The surface this binder covers is a mostly helical face of a tetratricopeptide repeat protein from Vibrio. Leucine, isoleucine, alanine and glycine form a nonpolar patch there, bordered by charged and hydrogen-bonding side chains.

Target sequence: YRYDDKSPVAADSGLGGLYDVRGDHGVAQALIRKGLDIDPRNVNALVSLGYSYYMEKEYSKAAHFTQAALSIKPSDERAINNLGLIALAKDQPRQALSIFSRHMTEPEALNNVGYFLILQGKPDEAIPYLQQAIDKNPAYYELANKNLERALAIVRERQDTSKVFLQ

Starting minibinder, 73 residues: MSKEAKEAEALLALLESGEFTFEEQPEKFAAILIALAKLFLKSKDYPKEDKKKIFEAALKVIEIAQNALTKGR

Every structure here is predicted, and every verdict on binding is computed from those structures rather than measured.

At the start, Phe40 in the binder's second helix lies against target Leu31, Lys34, Gly35 and Ile38. From the third helix, Phe55, Ala58, Leu59 and Ile62 cover target Ala28, Leu31, Ile32, Gly35 and Ala45. Further along, binder Glu63, Gln66 and Thr70 meet target Asn44, Ser48, Tyr51 and Arg78. Each mutant is built from, and compared with, the best sequence so far, called the working design.

Problem: What do F22V, E27V, E56D and Q66R do together?

Solution: Predicted affinity falls sharply, and the mutant cannot be placed reliably on the target. Binder Phe22 and Glu27 have no steady contacts to lose, but Glu56 hydrogen-bonds to target Asn42, and Gln66 to target Arg78 and the Ser48 backbone. An arginine at 66 might repel Arg78, though no single replacement can be blamed.

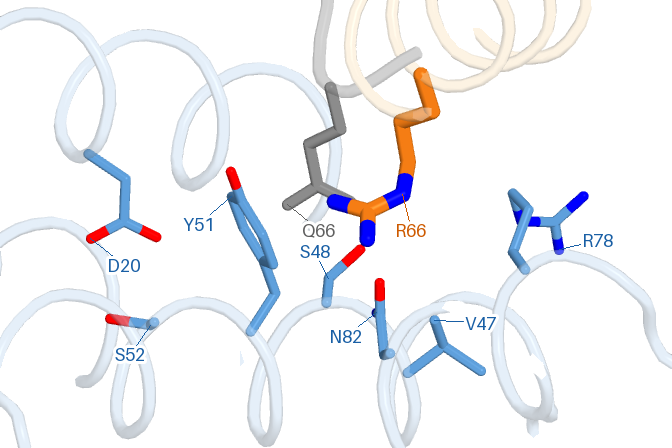
Q66R near target Ser48, Tyr51 and Arg78, with the old side chain gray, the new one orange and target residues blue. Only one of the repeated predictions is pictured each time, with dashes for its possible hydrogen bonds; the description keeps to bonds found in a majority of the models.

Problem: How does Q66N alone fare, keeping the amide on a shorter side chain?

Solution: It underperforms in silico. Asn66 still touches target Tyr51, but trades the bonds to target Ser48 and Arg78 for one to Tyr19. The binder shifts, its Lys52 gaining a salt bridge to target Asp39 while its Glu63 loses the bond to target Asn44. Glutamine's reach seems to matter.

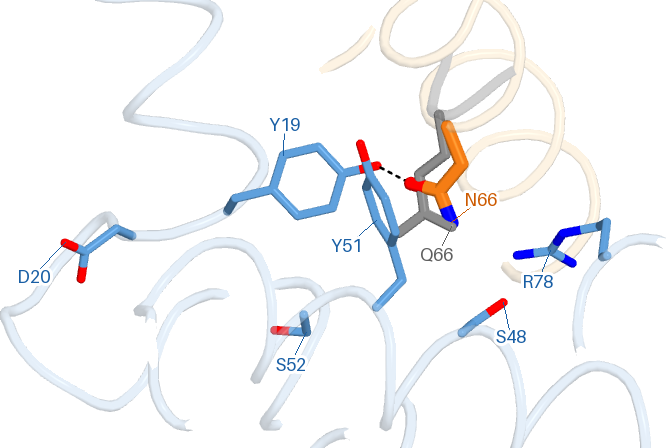
Q66N among target Tyr19, Ser48, Tyr51 and Arg78.

Problem: What follows from P26F, Q66L, N67E and T70F?

Solution: Predicted binding is far weaker, with no dependable arrangement of the complex. A leucine side chain cannot make Gln66's hydrogen bonds, and phenylalanine adds bulk where Thr70 meets target Tyr51. Either could hurt, as could the replacements at binder Pro26 and Asn67, which have little or no target contact.

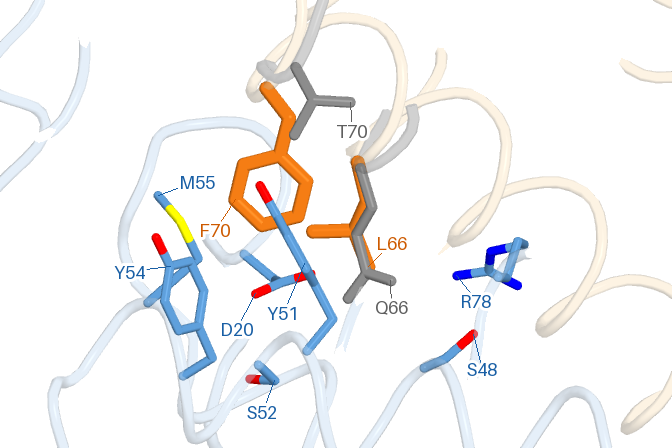
Q66L and T70F laid onto the working design's pose, near target Ser48, Tyr51, Met55 and Arg78.

Problem: Where does the combination E27R, A30T, E56Q and E63R lead?

Solution: Predicted affinity falls. Arg63 lacks glutamate's hydrogen bond to target Asn44 and puts a positive charge against target Arg78. Gln56 removes a like-charge pairing with target Asp39, but also the bond to Asn42. Binder positions 27 and 30 stay peripheral in the shifted complex, so the lost hydrogen bonds are a plausible cause.

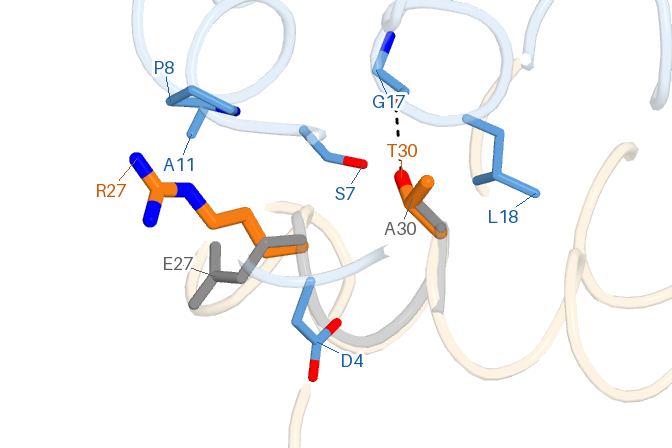
A30T and E27R near target Gly17 and Leu18, with the old binder laid onto the new pose.

Problem: What happens when F40N puts an amide in place of a ring?

Solution: The mutant underperforms badly in silico. Asn40 keeps target Leu31 but lets go of Lys34, Gly35 and Ile38. The binder moves, its Leu41 and Lys52 losing their contacts while its Phe22 finds target Leu15 and Leu18. A small polar group apparently cannot cover this patch as the ring does.

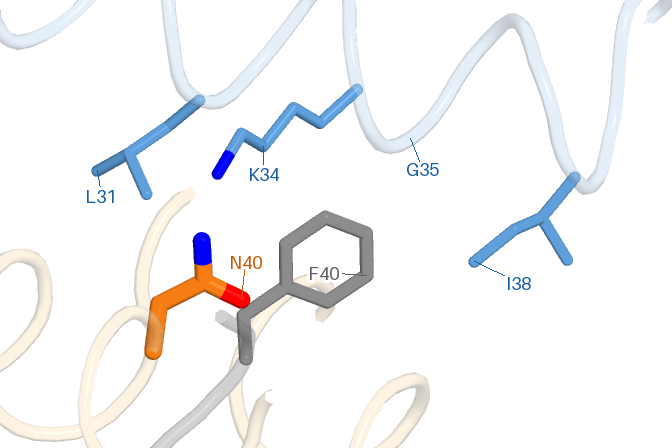
F40N beside target Leu31, Lys34, Gly35 and Ile38.

Problem: And F29T, earlier in the same helix?

Solution: Predicted affinity drops steeply, and no trustworthy binding position emerges. Binder Phe29 has no steady target contact, so the interface does not explain this. The ring may support the binder's own fold, and threonine is also a poor helix former.

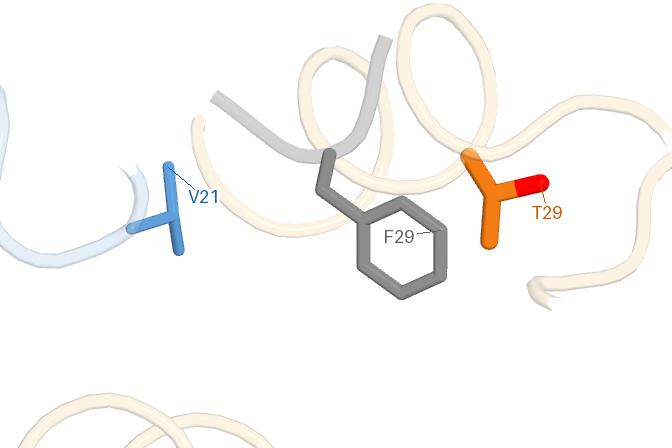
F29T laid onto the working design's pose, with target Val21.

Problem: What is the effect of A30S, F55H, A65G and Q66S?

Solution: Modelled binding is much weaker, and the binder's placement is uncertain. Histidine brings polarity to where Phe55 covers target Ile32, Gly35 and Ala45. Serine is probably too short for Gln66's bonds, and glycine may loosen the third helix. These possible costs cannot be separated.

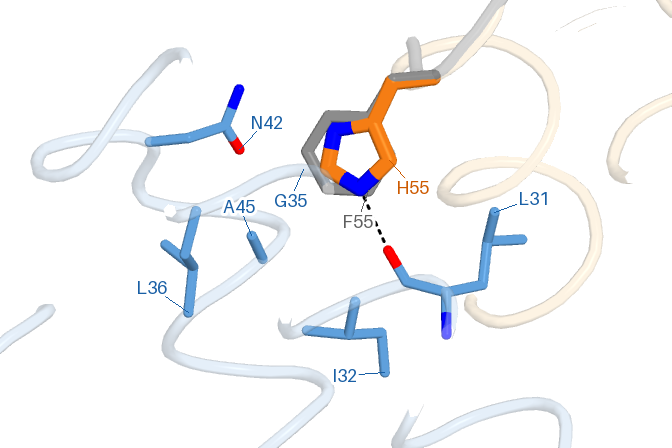
F55H among target Ile32, Gly35, Asn42 and Ala45.

Problem: How does L36Q, in the second helix, compare?

Solution: It outperforms the start in silico and becomes the working design. Neither leucine nor glutamine here makes steady target contact. The binder does shift, bringing its Leu33 against target Ala28, so the benefit is presumably indirect.

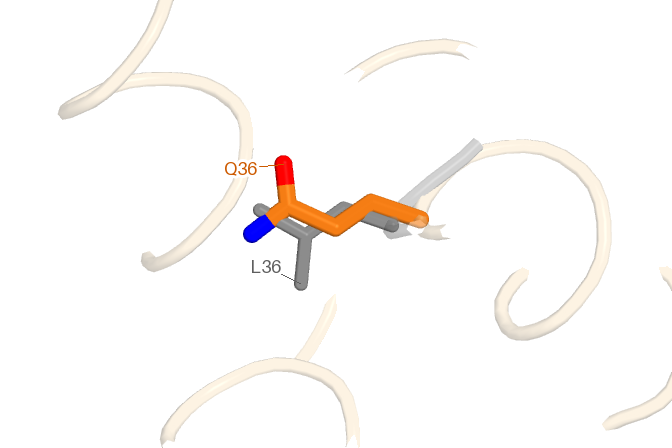
L36Q, with no target residue close enough to draw.

Problem: What do K51R, L69E, K71R and G72Q do as a set?

Solution: Predicted affinity rises, and all four join L36Q in the working design. Leu69 only grazes the target, whereas Glu69 forms a salt bridge with target Arg22 and a hydrogen bond with Tyr51. In the binder's tail, Gly72 has no steady partner, but Gln72 hydrogen-bonds to target Asn111, Asn112 and Asn147 and rests against Tyr115 and Leu143. Its amide both donates and accepts hydrogen bonds, which suits asparagines. In the shifted complex, binder Arg71 bonds through its backbone to target Tyr115, while Arg51 largely gives up lysine's contact with target Ile38. The credit belongs to the set.

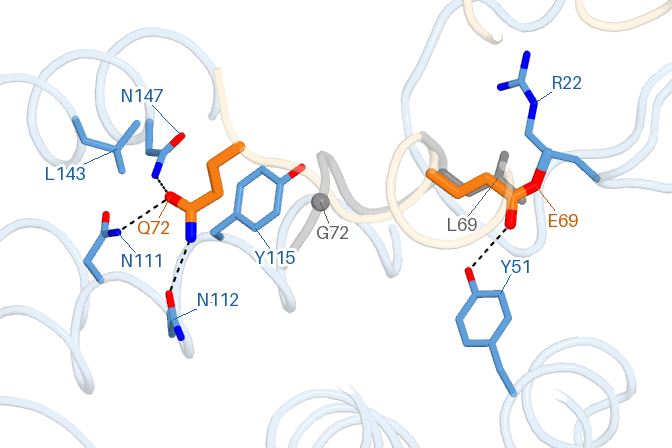
L69E and G72Q with target Arg22, Tyr51, Asn111, Asn112, Tyr115 and Asn147.

Problem: What difference does the added hydroxyl of F40Y make?

Solution: Predicted binding is far weaker. Tyr40 holds target Leu31 and Lys34 but loses Gly35 and Ile38, and binder Lys52 comes away from target Ile38 and Asp39. Together with F40N, this suggests that the site dislikes a polar group, even on a ring.

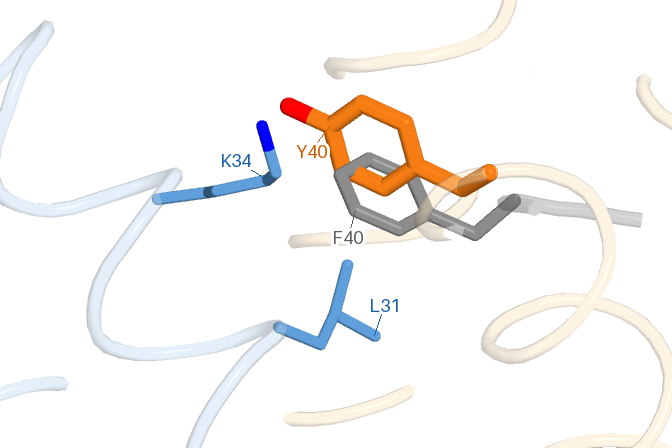
F40Y by target Leu31 and Lys34, with the old binder laid onto the new pose.

Problem: How does a mutant with L41D, K52N, F55S and L59Y perform?

Solution: It underperforms heavily in silico and has no reliable docked position. In the working design, Leu41 touches target Lys34 and Lys52 touches target Ile38 and Asp39, while Phe55 and Leu59 share target Ala45. Shrinking the first three probably strips away packing, and tyrosine may crowd position 59.

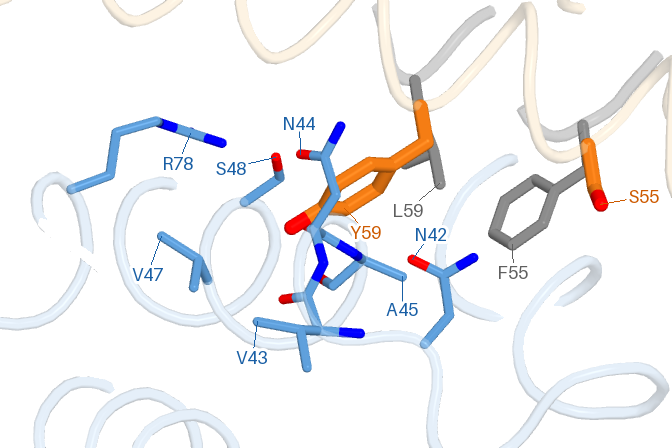
L59Y and F55S laid onto the working design's pose, near target Asn42, Asn44 and Ala45.

Problem: What about L41F, K48R, F55I and L59F, each staying within its chemical class?

Solution: Computed affinity plunges, leaving the complex ill defined. Binder Lys48 only brushes target Ile38, but the other replacements reshape side chains that fit against target Ile32, Lys34, Gly35 and Ala45. Shape seems to count as well as hydrophobicity.

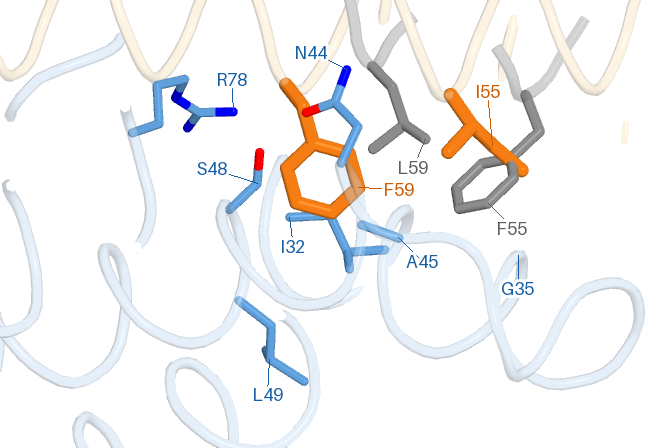
L59F and F55I laid onto the working design's pose, near target Ile32, Gly35, Asn44 and Ala45.

Problem: What comes of E56L, L59M, K60T and Q72W?

Solution: Predicted binding is much weaker. Trp72 makes a backbone bond to target Tyr115 but none of glutamine's bonds to the asparagines. Met59 exchanges target Asn44 for Ile32, and as the binder moves, its Leu33 leaves target Val27 and Ala28. Any relief from removing Glu56's charge near target Asp39 is apparently outweighed.

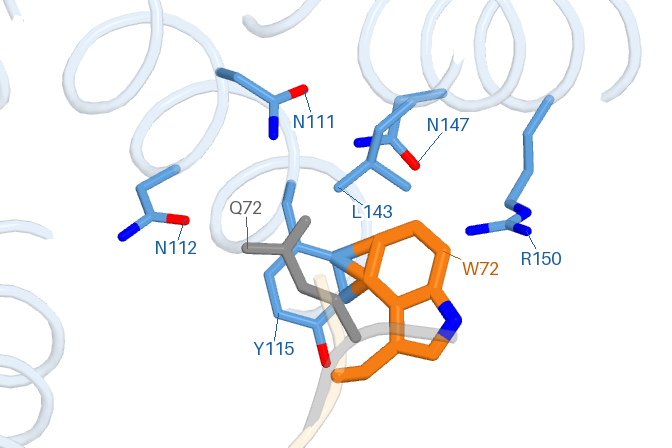
Q72W among target Asn111, Asn112, Tyr115, Leu143 and Asn147.

Problem: How do A65V, T70V, Q72Y and R73Y play out?

Solution: The mutant underperforms by a wide margin in silico, and its position on the target is unresolved. Tyrosine removes Gln72's amide, and the valines bring branched, nonpolar side chains to where Ala65 skims target Val21 and Thr70 meets target Tyr51. Crowding or lost hydrogen bonds could be responsible.

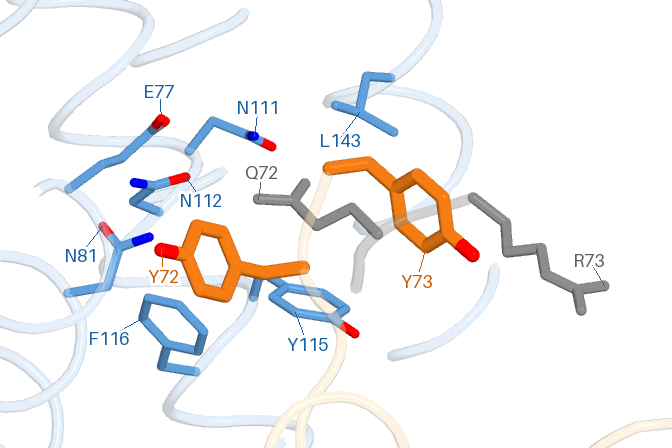
Q72Y and R73Y laid onto the working design's pose, near target Asn111, Asn112, Tyr115 and Leu143.

Problem: What does moving a methyl branch with L33I do?

Solution: Predicted affinity is about level, and the working design stays. Leu33 lies against target Val27 and Ala28, whereas Ile33 just reaches Val27. Binder Glu63 loses its bond to target Asn44, but Ile34 gains contact with target Tyr19 and Gln66 bonds to target Ser48, perhaps evening things out.

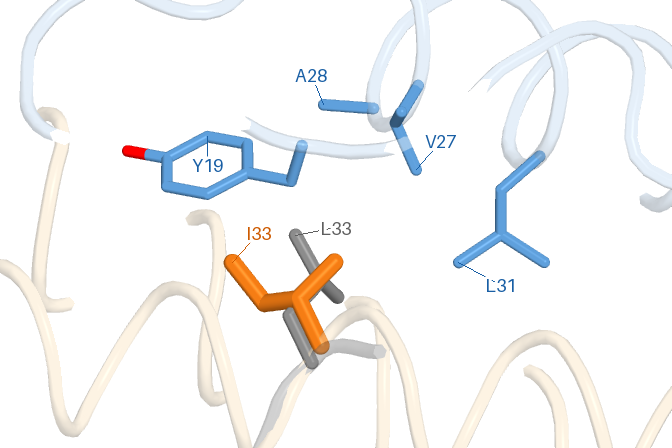
L33I near target Tyr19, Val27, Ala28 and Leu31.

Problem: What results from F22Y, L41E, E69L and Q72P?

Solution: Modelled binding is essentially unchanged, and these replacements are not kept. Leu69 and Pro72 still touch target Tyr51 and Tyr115 respectively, but the salt bridge and hydrogen bonds at those positions vanish. Meanwhile Glu41 gains a salt bridge to target Lys34, binder position 22 moves from target Val21 and Arg22 to Leu15, and binder Phe55 picks up target Leu31. The gains may offset the losses.

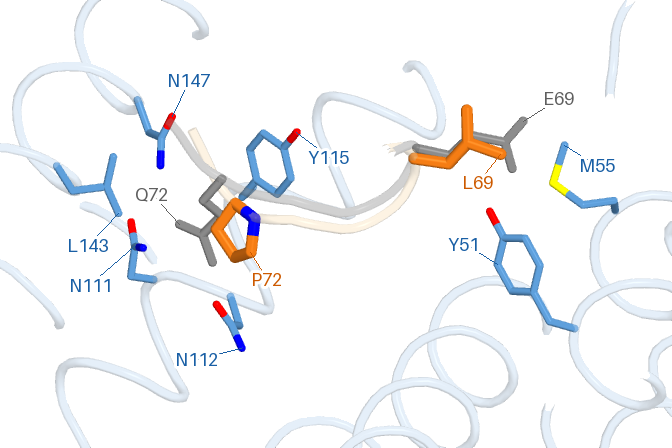
Q72P and E69L with target Tyr51, Asn111, Asn112, Tyr115 and Asn147.

The best design overall carries L36Q, K51R, L69E, K71R and G72Q, and its predicted binding is far stronger than that of the start.

Final sequence: MSKEAKEAEALLALLESGEFTFEEQPEKFAAILIAQAKLFLKSKDYPKEDRKKIFEAALKVIEIAQNAETRQR

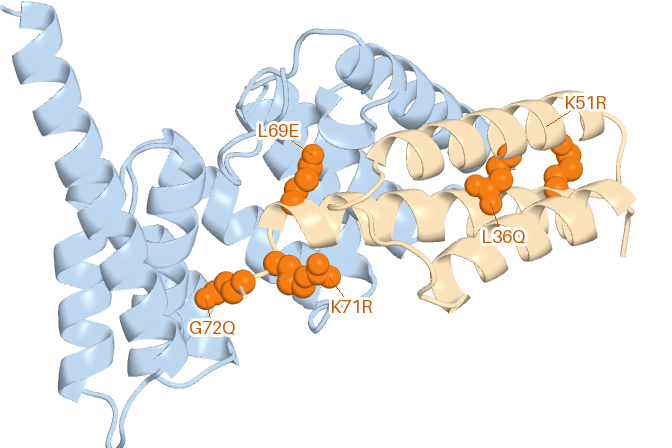
The whole final complex, with the target pale blue, the binder pale orange and side chains that differ from the start as orange spheres.

The predictions favor a closely fitted nonpolar core over the target's patch from Ala28 to Ile38 and at Ala45. The clearest case is binder Phe40, where both asparagine and tyrosine are costly. Phe55 and Leu59 also look worth keeping, though that evidence comes from combined replacements, while position 33 accepts leucine or isoleucine. Beside the core, they favor glutamine at 66, long enough to reach target Arg78, and probably glutamate at 63.

Toward the tail, Glu69 facing target Arg22 and Gln72 among the target's asparagines belong to the favored set, although a mutant that lacks both and pairs Glu41 with target Lys34 does about as well. Away from direct contact, the predictions prefer Phe29 and Gln36 in the binder. They argue against polar or reshaped side chains at 40, 55 and 59, a shortened one at 66 and, less certainly, large aromatics at 72.